Recognition of a putative pterin-4-alpha-carbinolamine dehydratase by a helical minibinder

The target was a putative bacterial pterin-4-alpha-carbinolamine dehydratase: MVSKLNTESVRGWLNGRKGWKRSSNRLIKSFRFSSFRNTIVFVNRVATLADTHDHHPNIDIRYDQVTITLSTHDAGGITEKDLALAEQIDFSTSSN

The starting design was a three-helix minibinder of 81 residues: MEKELAEMLKLLNASNKAYVRIVKEGIVTPEEERELLTILNKMSYYINKLDKNGEDPEIVKAFKKLYKSFVKAVEEAKARQ

Predicted starting complex, target first:
Amino acid sequence: MVSKLNTESVRGWLNGRKGWKRSSNRLIKSFRFSSFRNTIVFVNRVATLADTHDHHPNIDIRYDQVTITLSTHDAGGITEKDLALAEQIDFSTSSN
Amino acid sequence: MEKELAEMLKLLNASNKAYVRIVKEGIVTPEEERELLTILNKMSYYINKLDKNGEDPEIVKAFKKLYKSFVKAVEEAKARQ
């Protein structure tokens, strides 16, 4: 069973991650793309990662922007599942 | 073409919100089932229209994959009842 991470652990993780922020008990990041096509490709990648991790984020889709919100409802906050998925999402968008 | 893409975007957002609700609650009411089927039918309609209009095959394929995932989620939730 995965438990809620303490504030220090989340803060430490955030210091190593660009663009992720904590809001309440959630991790949030917005991703911007050069085209609607690239936006939808990203959403498909996130959906695949979510299925693989059996952990699904809130996804808010706009034409050139996607906002990803992560939390673990059963734990009442941010868990290792949220961090792992966030890392995979970042890796999937690294063109470098 | 732009109208169809905008409508599909609205449907993708609606489906994601519904999916998260289904995962949290685990029970689909008759009213919720009607809403979900409406979303599914509209997604199918716009995917077919985009496909016939010569929209980029990769974007259509991505929409079909998201559609299939949502169908599966709805079916699994209904089977739990």
């Amino acid at each position: 069973m995965v438990s809620k991470l303490n504030t220090e652990s989340v803060r430490g993780w955030l210091n190593g991650r660009k663009g992720w922020k904590r809001s309440s008990n959630r991790l949030i990041k917005s991703f911007r793309f050069s085209s609607f096509r690239n936006t939808i490709v990203f959403v498909n990648r996130v959906a695949t990662l979510a299925d693989t991790h059996d952990h699904h984020p809130n996804i808010d889709i706009r034409y050139d922007q996607v906002t990803i919100t992560l939390s673990t409802h059963d734990a009442g906050g941010i868990t290792e599942k949220d961090l792992a998925l966030a890392e995979q999402i970042d890796f999937s968008t690294s063109s470098n | 073409m732009e109208k169809e893409l905008a409508e599909m975007l609205k449907l993708l957002n609606a489906s994601n919100k519904a999916y998260v609700r289904i995962v949290k609650e685990g029970i689909v009411t008759p009213e919720e089932e009607r809403e979900l089927l409406t979303i599914l039918n509209k997604m199918s309609y716009y995917i077919n229209k985009l496909d016939k209009n010569g929209e980029d095959p990769e974007i259509v394929k991505a929409f079909k994959k998201l559609y299939k995932s949502f169908v599966k989620a709805v079916e699994e939730a209904k089977a739990r009842q």

The site on the target combined a helical face, running from Phe36 to Asp51, with a strand from Asn58 to Ile61 and the nearby His56, Tyr63 and His73. The binder's first helix lay along the strand, and its third helix met the helical face.

All structures and binding effects described here were computed, and none was measured. Each variant was made from the best design so far, called the template, and compared with it.

The binder edit Asn13Asp was predicted to be a strongly affinity-reducing change. Asn13, in the first helix, had rested against target Ile61 and formed a hydrogen bond to its backbone, whereas the variant could not be placed reliably. Aspartate has nearly the shape of asparagine but is charged and lacks its hydrogen-bond donor, which suggested that the target strand needed a neutral amide here.

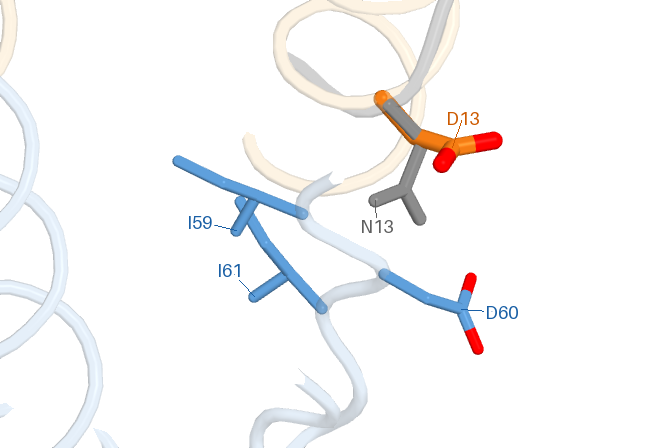
Asn13Asp laid onto the template's pose near target Ile59, Asp60 and Ile61, with the old side chain gray, the new one orange and target residues blue. The close-ups each come from a single predicted structure, whose polar contacts are dashed; some don't hold up in repeat predictions, and the text doesn't count them.

Per the model, Phe63Met probably lowered affinity for the target. In the binder's third helix, Phe63 had lain against target Phe36 and Ile40; with methionine, no dependable bound structure emerged. Both side chains are hydrophobic, so the breadth and rigidity of the ring may have been what suited this patch.

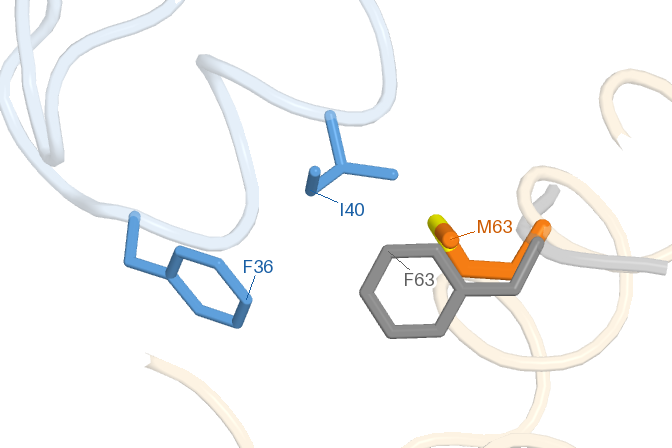
Phe63Met beside target Phe36 and Ile40.

Under Asp56Asn, the computed affinity moved downward. Asp56, in the binder loop before the third helix, had formed a salt bridge with target Arg37. The variant's position on the target was uncertain, but an edit that preserved size while removing charge pointed to the ion pair as the likely loss.

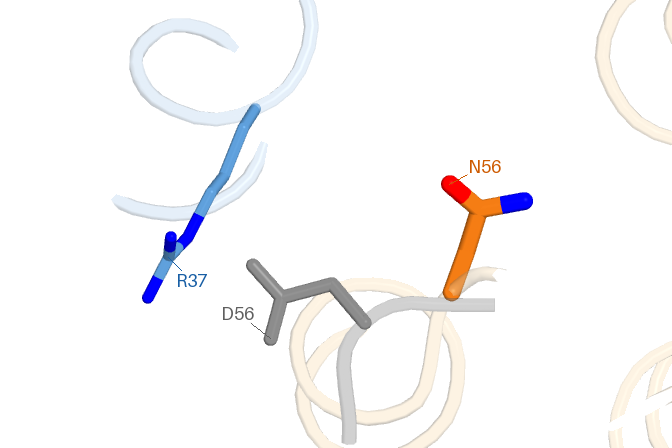
Asp56Asn beside target Arg37.

In this model, Tyr19Thr with Ile59Pro appeared to leave the binder worse at binding the target. Binder Tyr19 had contacted target His56, and binder Ile59 had met target Phe36 and Arg37. No clear binding arrangement remained. Threonine has much less reach than tyrosine, and proline could have distorted the start of the third helix, so either edit might have been responsible.

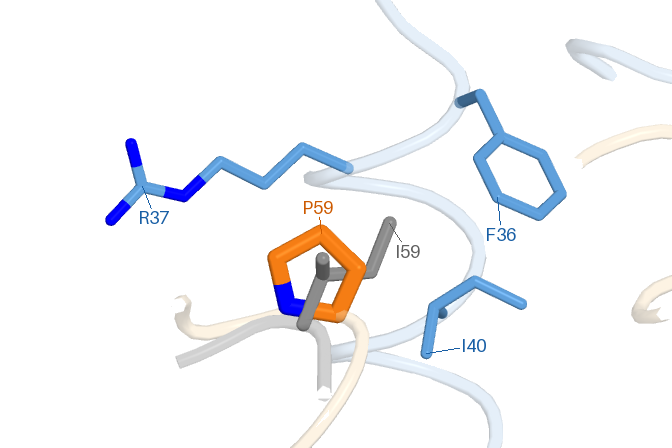
Ile59Pro near target Phe36, Arg37 and Ile40.

Leu5Met with Ile59Leu was a roughly affinity-neutral change in the prediction, and was not retained. Binder Met5 kept the first helix in contact with target Phe36. Binder Leu59 also still touched that ring, while exchanging target Arg37 for Ile40. The patch seemed to tolerate this pair of similarly sized hydrophobic replacements.

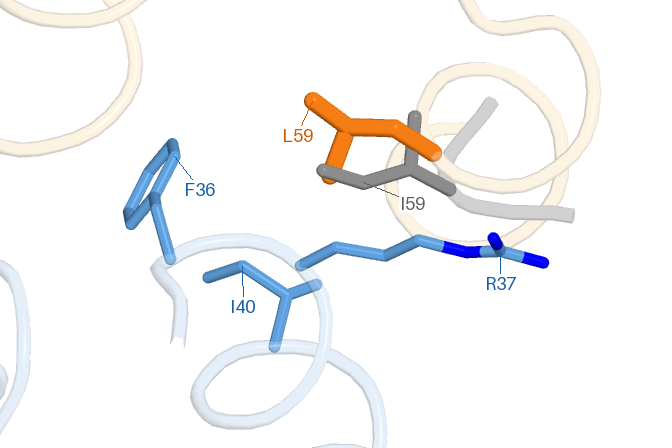
Ile59Leu near target Phe36, Arg37 and Ile40.

According to the model, Leu9Lys with Lys24Asn probably lowered affinity. In the first helix, Leu9 had nestled among target Phe36, Ile61 and Tyr63, while Lys24 had reached target His73. The variant gave no trustworthy complex. Burying a charge among nonpolar groups was a plausible cost, although it could not be separated from the shortening at position 24.

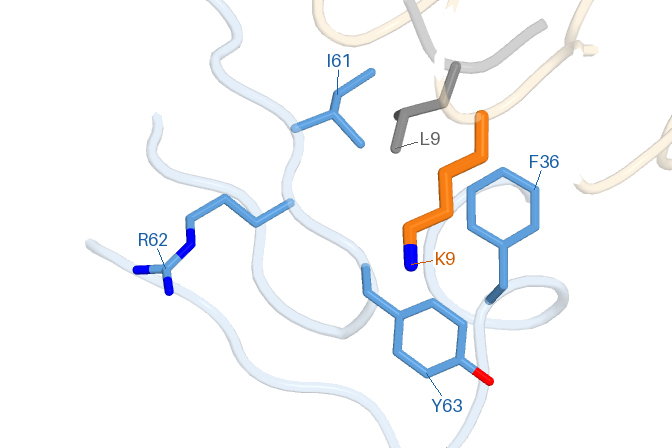
Leu9Lys among target Phe36, Ile61, Arg62 and Tyr63.

Under Ala62Glu, the predicted affinity moved sharply upward. Ala62, in the third helix, had offered only a backbone hydrogen bond to target Asn44. Glutamate kept that bond, added one from its side chain to the same residue, and lay against target Ile40 and Val41. A long polar side chain can use its methylene groups for packing and its tip for hydrogen bonding, which probably explained the gain. This variant became the template.

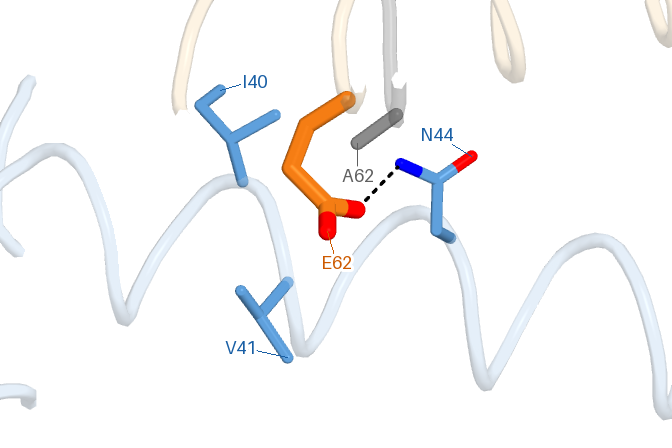
Ala62Glu beside target Ile40, Val41 and Asn44.

In this model, Val20Ser appeared to leave the binder about as good at binding as before. Val20, in the first helix, had leaned on target Asn58, and serine made no persistent contact. That interaction therefore seemed to contribute little, and the template kept its valine.

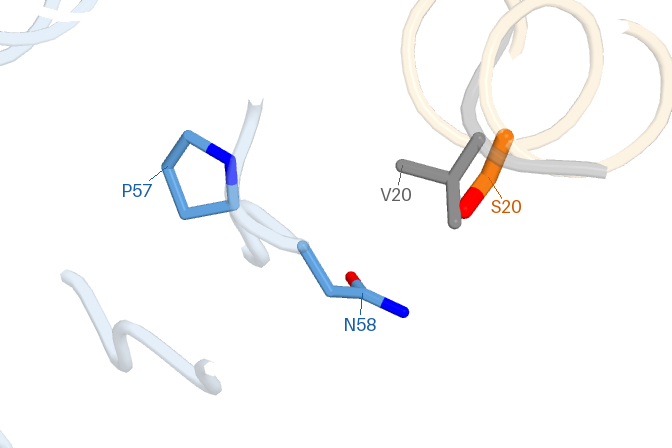
Val20Ser near target Pro57 and Asn58.

Glu62Ala with Leu66Ala was computed to be a strongly affinity-reducing change. The pair removed the glutamate's side-chain contacts along with a third-helix leucine that had covered target Val43 and Asn44, and the binder no longer settled into a definite position. Reversing the earlier gain could by itself have caused a large loss, so the contribution of binder Leu66 remained unresolved.

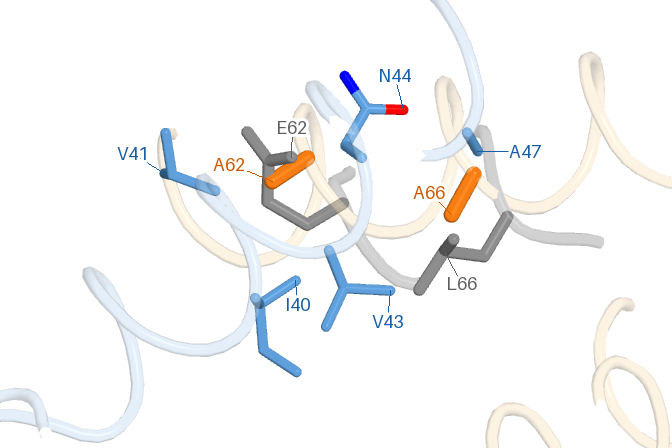
Glu62Ala and Leu66Ala facing target Ile40, Val41, Val43, Asn44 and Ala47.

Per the model, Asn13Gln with Lys17Gln probably lowered affinity by a wide margin. Binder Asn13 had been hydrogen-bonded to the backbone of target Ile61, whereas Lys17, a helical turn away, had only grazed target Asn58. The variant's contacts could not be read with confidence. Position 13 was the likelier cause, though this pair alone could not establish it.

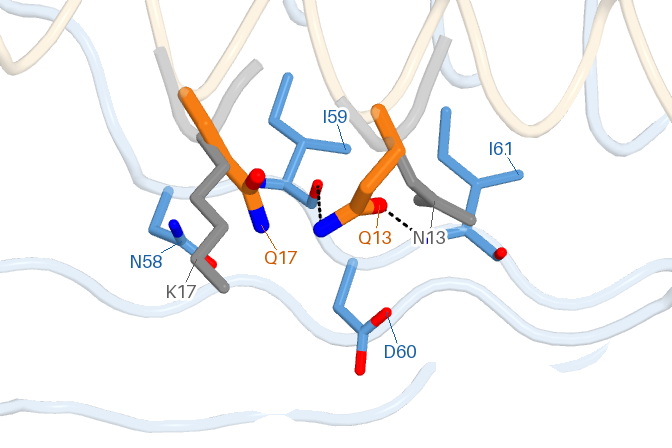
Asn13Gln and Lys17Gln along target Asn58, Ile59, Asp60 and Ile61.

Under Glu62Gln, the modelled affinity hardly moved. Glutamine reproduced the packing against target Ile40 and Val41 and the hydrogen bonding to Asn44. Nearby, binder Glu58 gained contact with target Arg37, and binder Ile59 with target Ile40. Length and a polar tip thus seemed to matter more than charge at position 62. Glutamate stayed in the template.

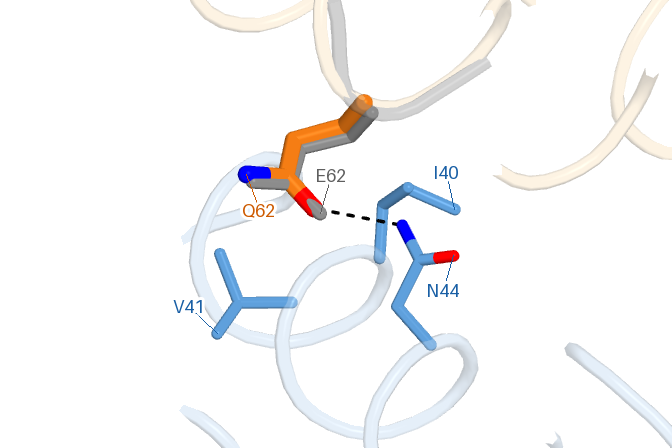
Glu62Gln beside target Ile40, Val41 and Asn44.

In this model, Phe63Val with Lys65Arg appeared to leave the binder worse at binding. Binder Val63 lost target Phe36 and scarcely reached Ile40, while binder Arg65 rested on target Asn44 as lysine had. A new hydrogen bond from binder Tyr19 to target Asp51 and a contact from binder Glu58 to target Arg37 did not make up the difference. The edits were not separated, but loss of the aromatic ring fitted the earlier result with methionine.

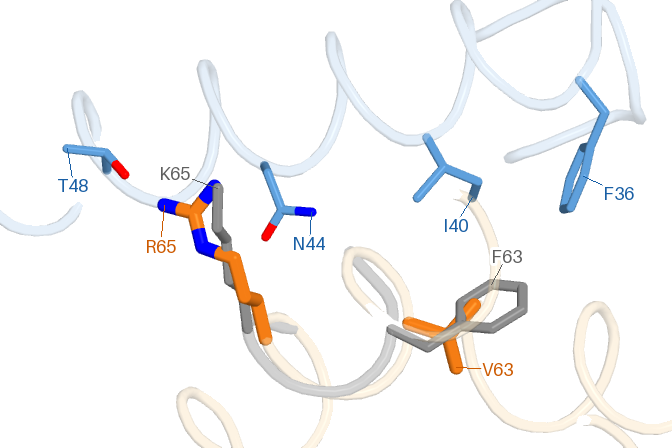
Phe63Val and Lys65Arg near target Phe36, Ile40, Asn44 and Thr48.

Asn13Gln alone was predicted to be a strongly affinity-reducing change. As before, no convincing complex formed, so the edit at binder position 17 had not been needed for a large loss. Glutamine retains the amide but carries it one methylene farther out. Taken with the aspartate variant, this suggested that the bond to the backbone of target Ile61 depended on both chemistry and reach.

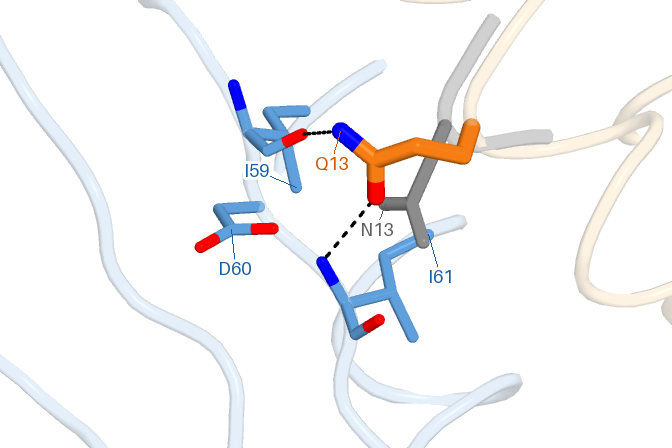
Asn13Gln beside target Ile59, Asp60 and Ile61.

According to the model, Val71Lys with Ala73Phe probably boosted affinity. Neither third-helix position had made lasting contact with the target. Afterward, Lys71 still made none and Phe73 only brushed target His56. These contacts did little to explain the gain, and neither edit could be credited alone. Both were carried into the template.

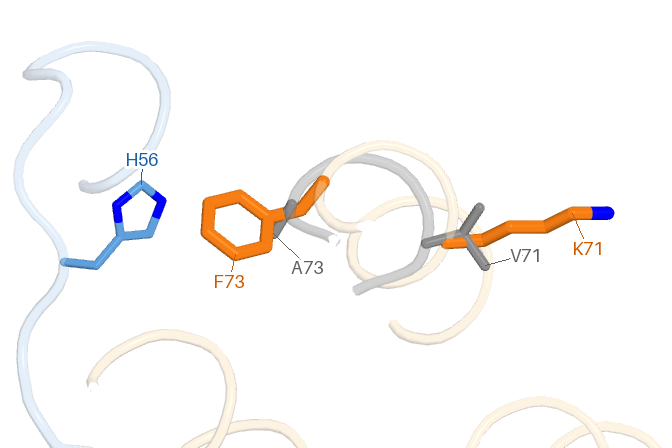
Ala73Phe and Val71Lys, with target His56.

Under Ser69Gly, the computed affinity stayed about level. Ser69, in the third helix, had made marginal contact with target Asp51, and glycine gave this up. The hydroxyl seemed dispensable, and the template was left as it stood.

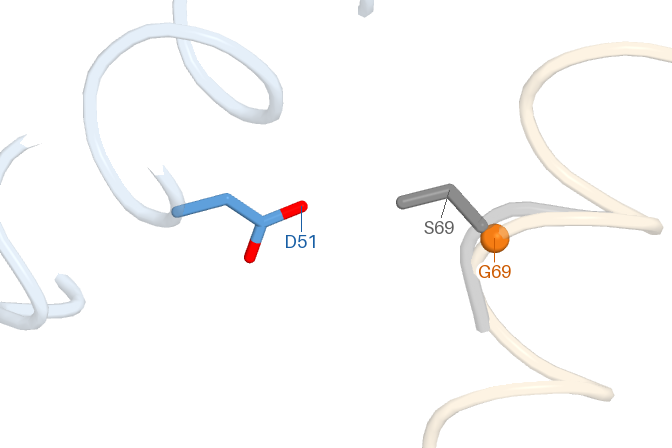
Ser69Gly near target Asp51.

In this model, Glu55Met appeared to leave the binder better at binding the target. This loop position made no steady contact with either side chain. Elsewhere, binder Leu5, Asn13 and Glu58 gained contacts with target Tyr63, Asp60 and Arg37, respectively, while binder Leu9 lost target Ile61. A small shift in how the binder sat may have been involved, but no direct contact accounted for the result. Met55 joined the template.

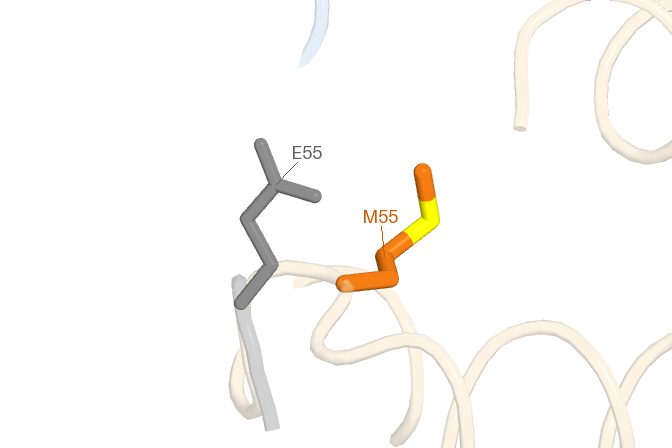
Glu55Met, with no target residue close enough to be drawn.

Glu33Asp was an essentially affinity-neutral change in the prediction. Neither residue at this position in the binder's second helix engaged the target consistently, so shortening the side chain while keeping its charge presumably disturbed little. The edit was not kept.

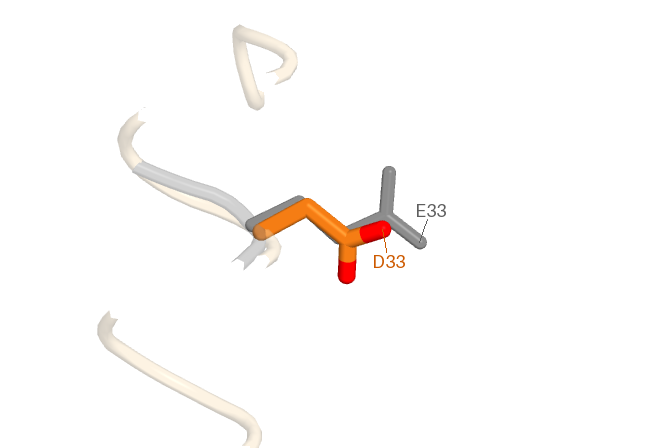
Glu33Asp, with no target residue near enough to appear.

Per the model, Asp56Gln probably lowered affinity greatly. The salt bridge to target Arg37 disappeared, and glutamine found no stable partner on the target. Binder Leu5 and Asn13 also lost their contacts with target Tyr63 and Asp60, although binder Leu9 regained target Ile61. Both neutral amides tried at position 56 had fared poorly, which supported a role for the negative charge.

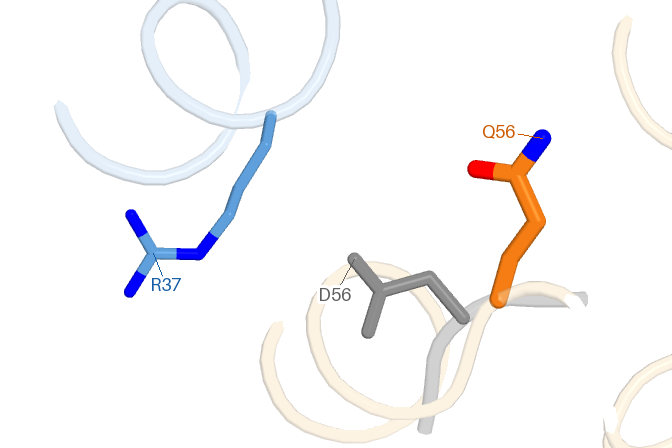
Asp56Gln beside target Arg37.

The best design carried Glu55Met, Ala62Glu, Val71Lys and Ala73Phe. It was predicted to bind far better than the starting design, and its interface was modelled with confidence.

Its sequence was: MEKELAEMLKLLNASNKAYVRIVKEGIVTPEEERELLTILNKMSYYINKLDKNGMDPEIVKEFKKLYKSFKKFVEEAKARQ

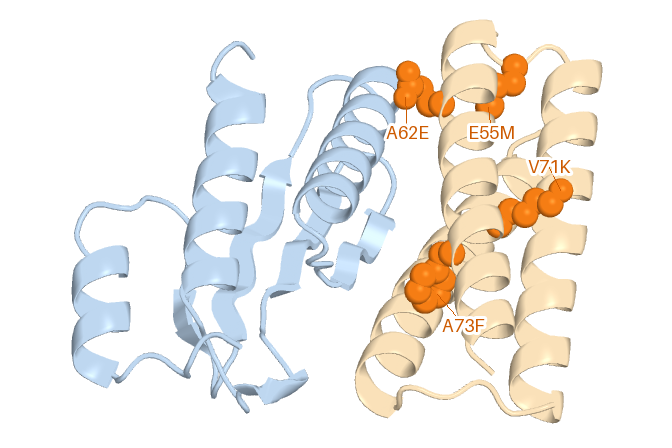
The whole final complex, with the target pale blue, the binder pale orange and the side chains that differ from the start shown as orange spheres.

For this target, the predictions favored a hydrophobic patch flanked by well-placed polar side chains. On the binder, these were asparagine at position 13 for the backbone of target Ile61, aspartate at 56 for target Arg37, and glutamate or glutamine at 62 to lie across target Ile40 and Val41 and bond to Asn44. Around target Phe36, they favored phenylalanine at binder position 63 and, on the evidence of paired edits, nonpolar residues at 5, 9 and 59. Binder Asn16 and Leu66 also remained in the interface, against target Ile59 and Val43 respectively, but neither was tested alone. Binder Met55 and the pairing of Lys71 with Phe73 were favored for less evident reasons, while positions 20, 33 and 69 tolerated the edits tried. The predictions argued most clearly against charging or lengthening binder Asn13, neutralizing Asp56, returning position 62 to alanine, or giving up the ring of Phe63.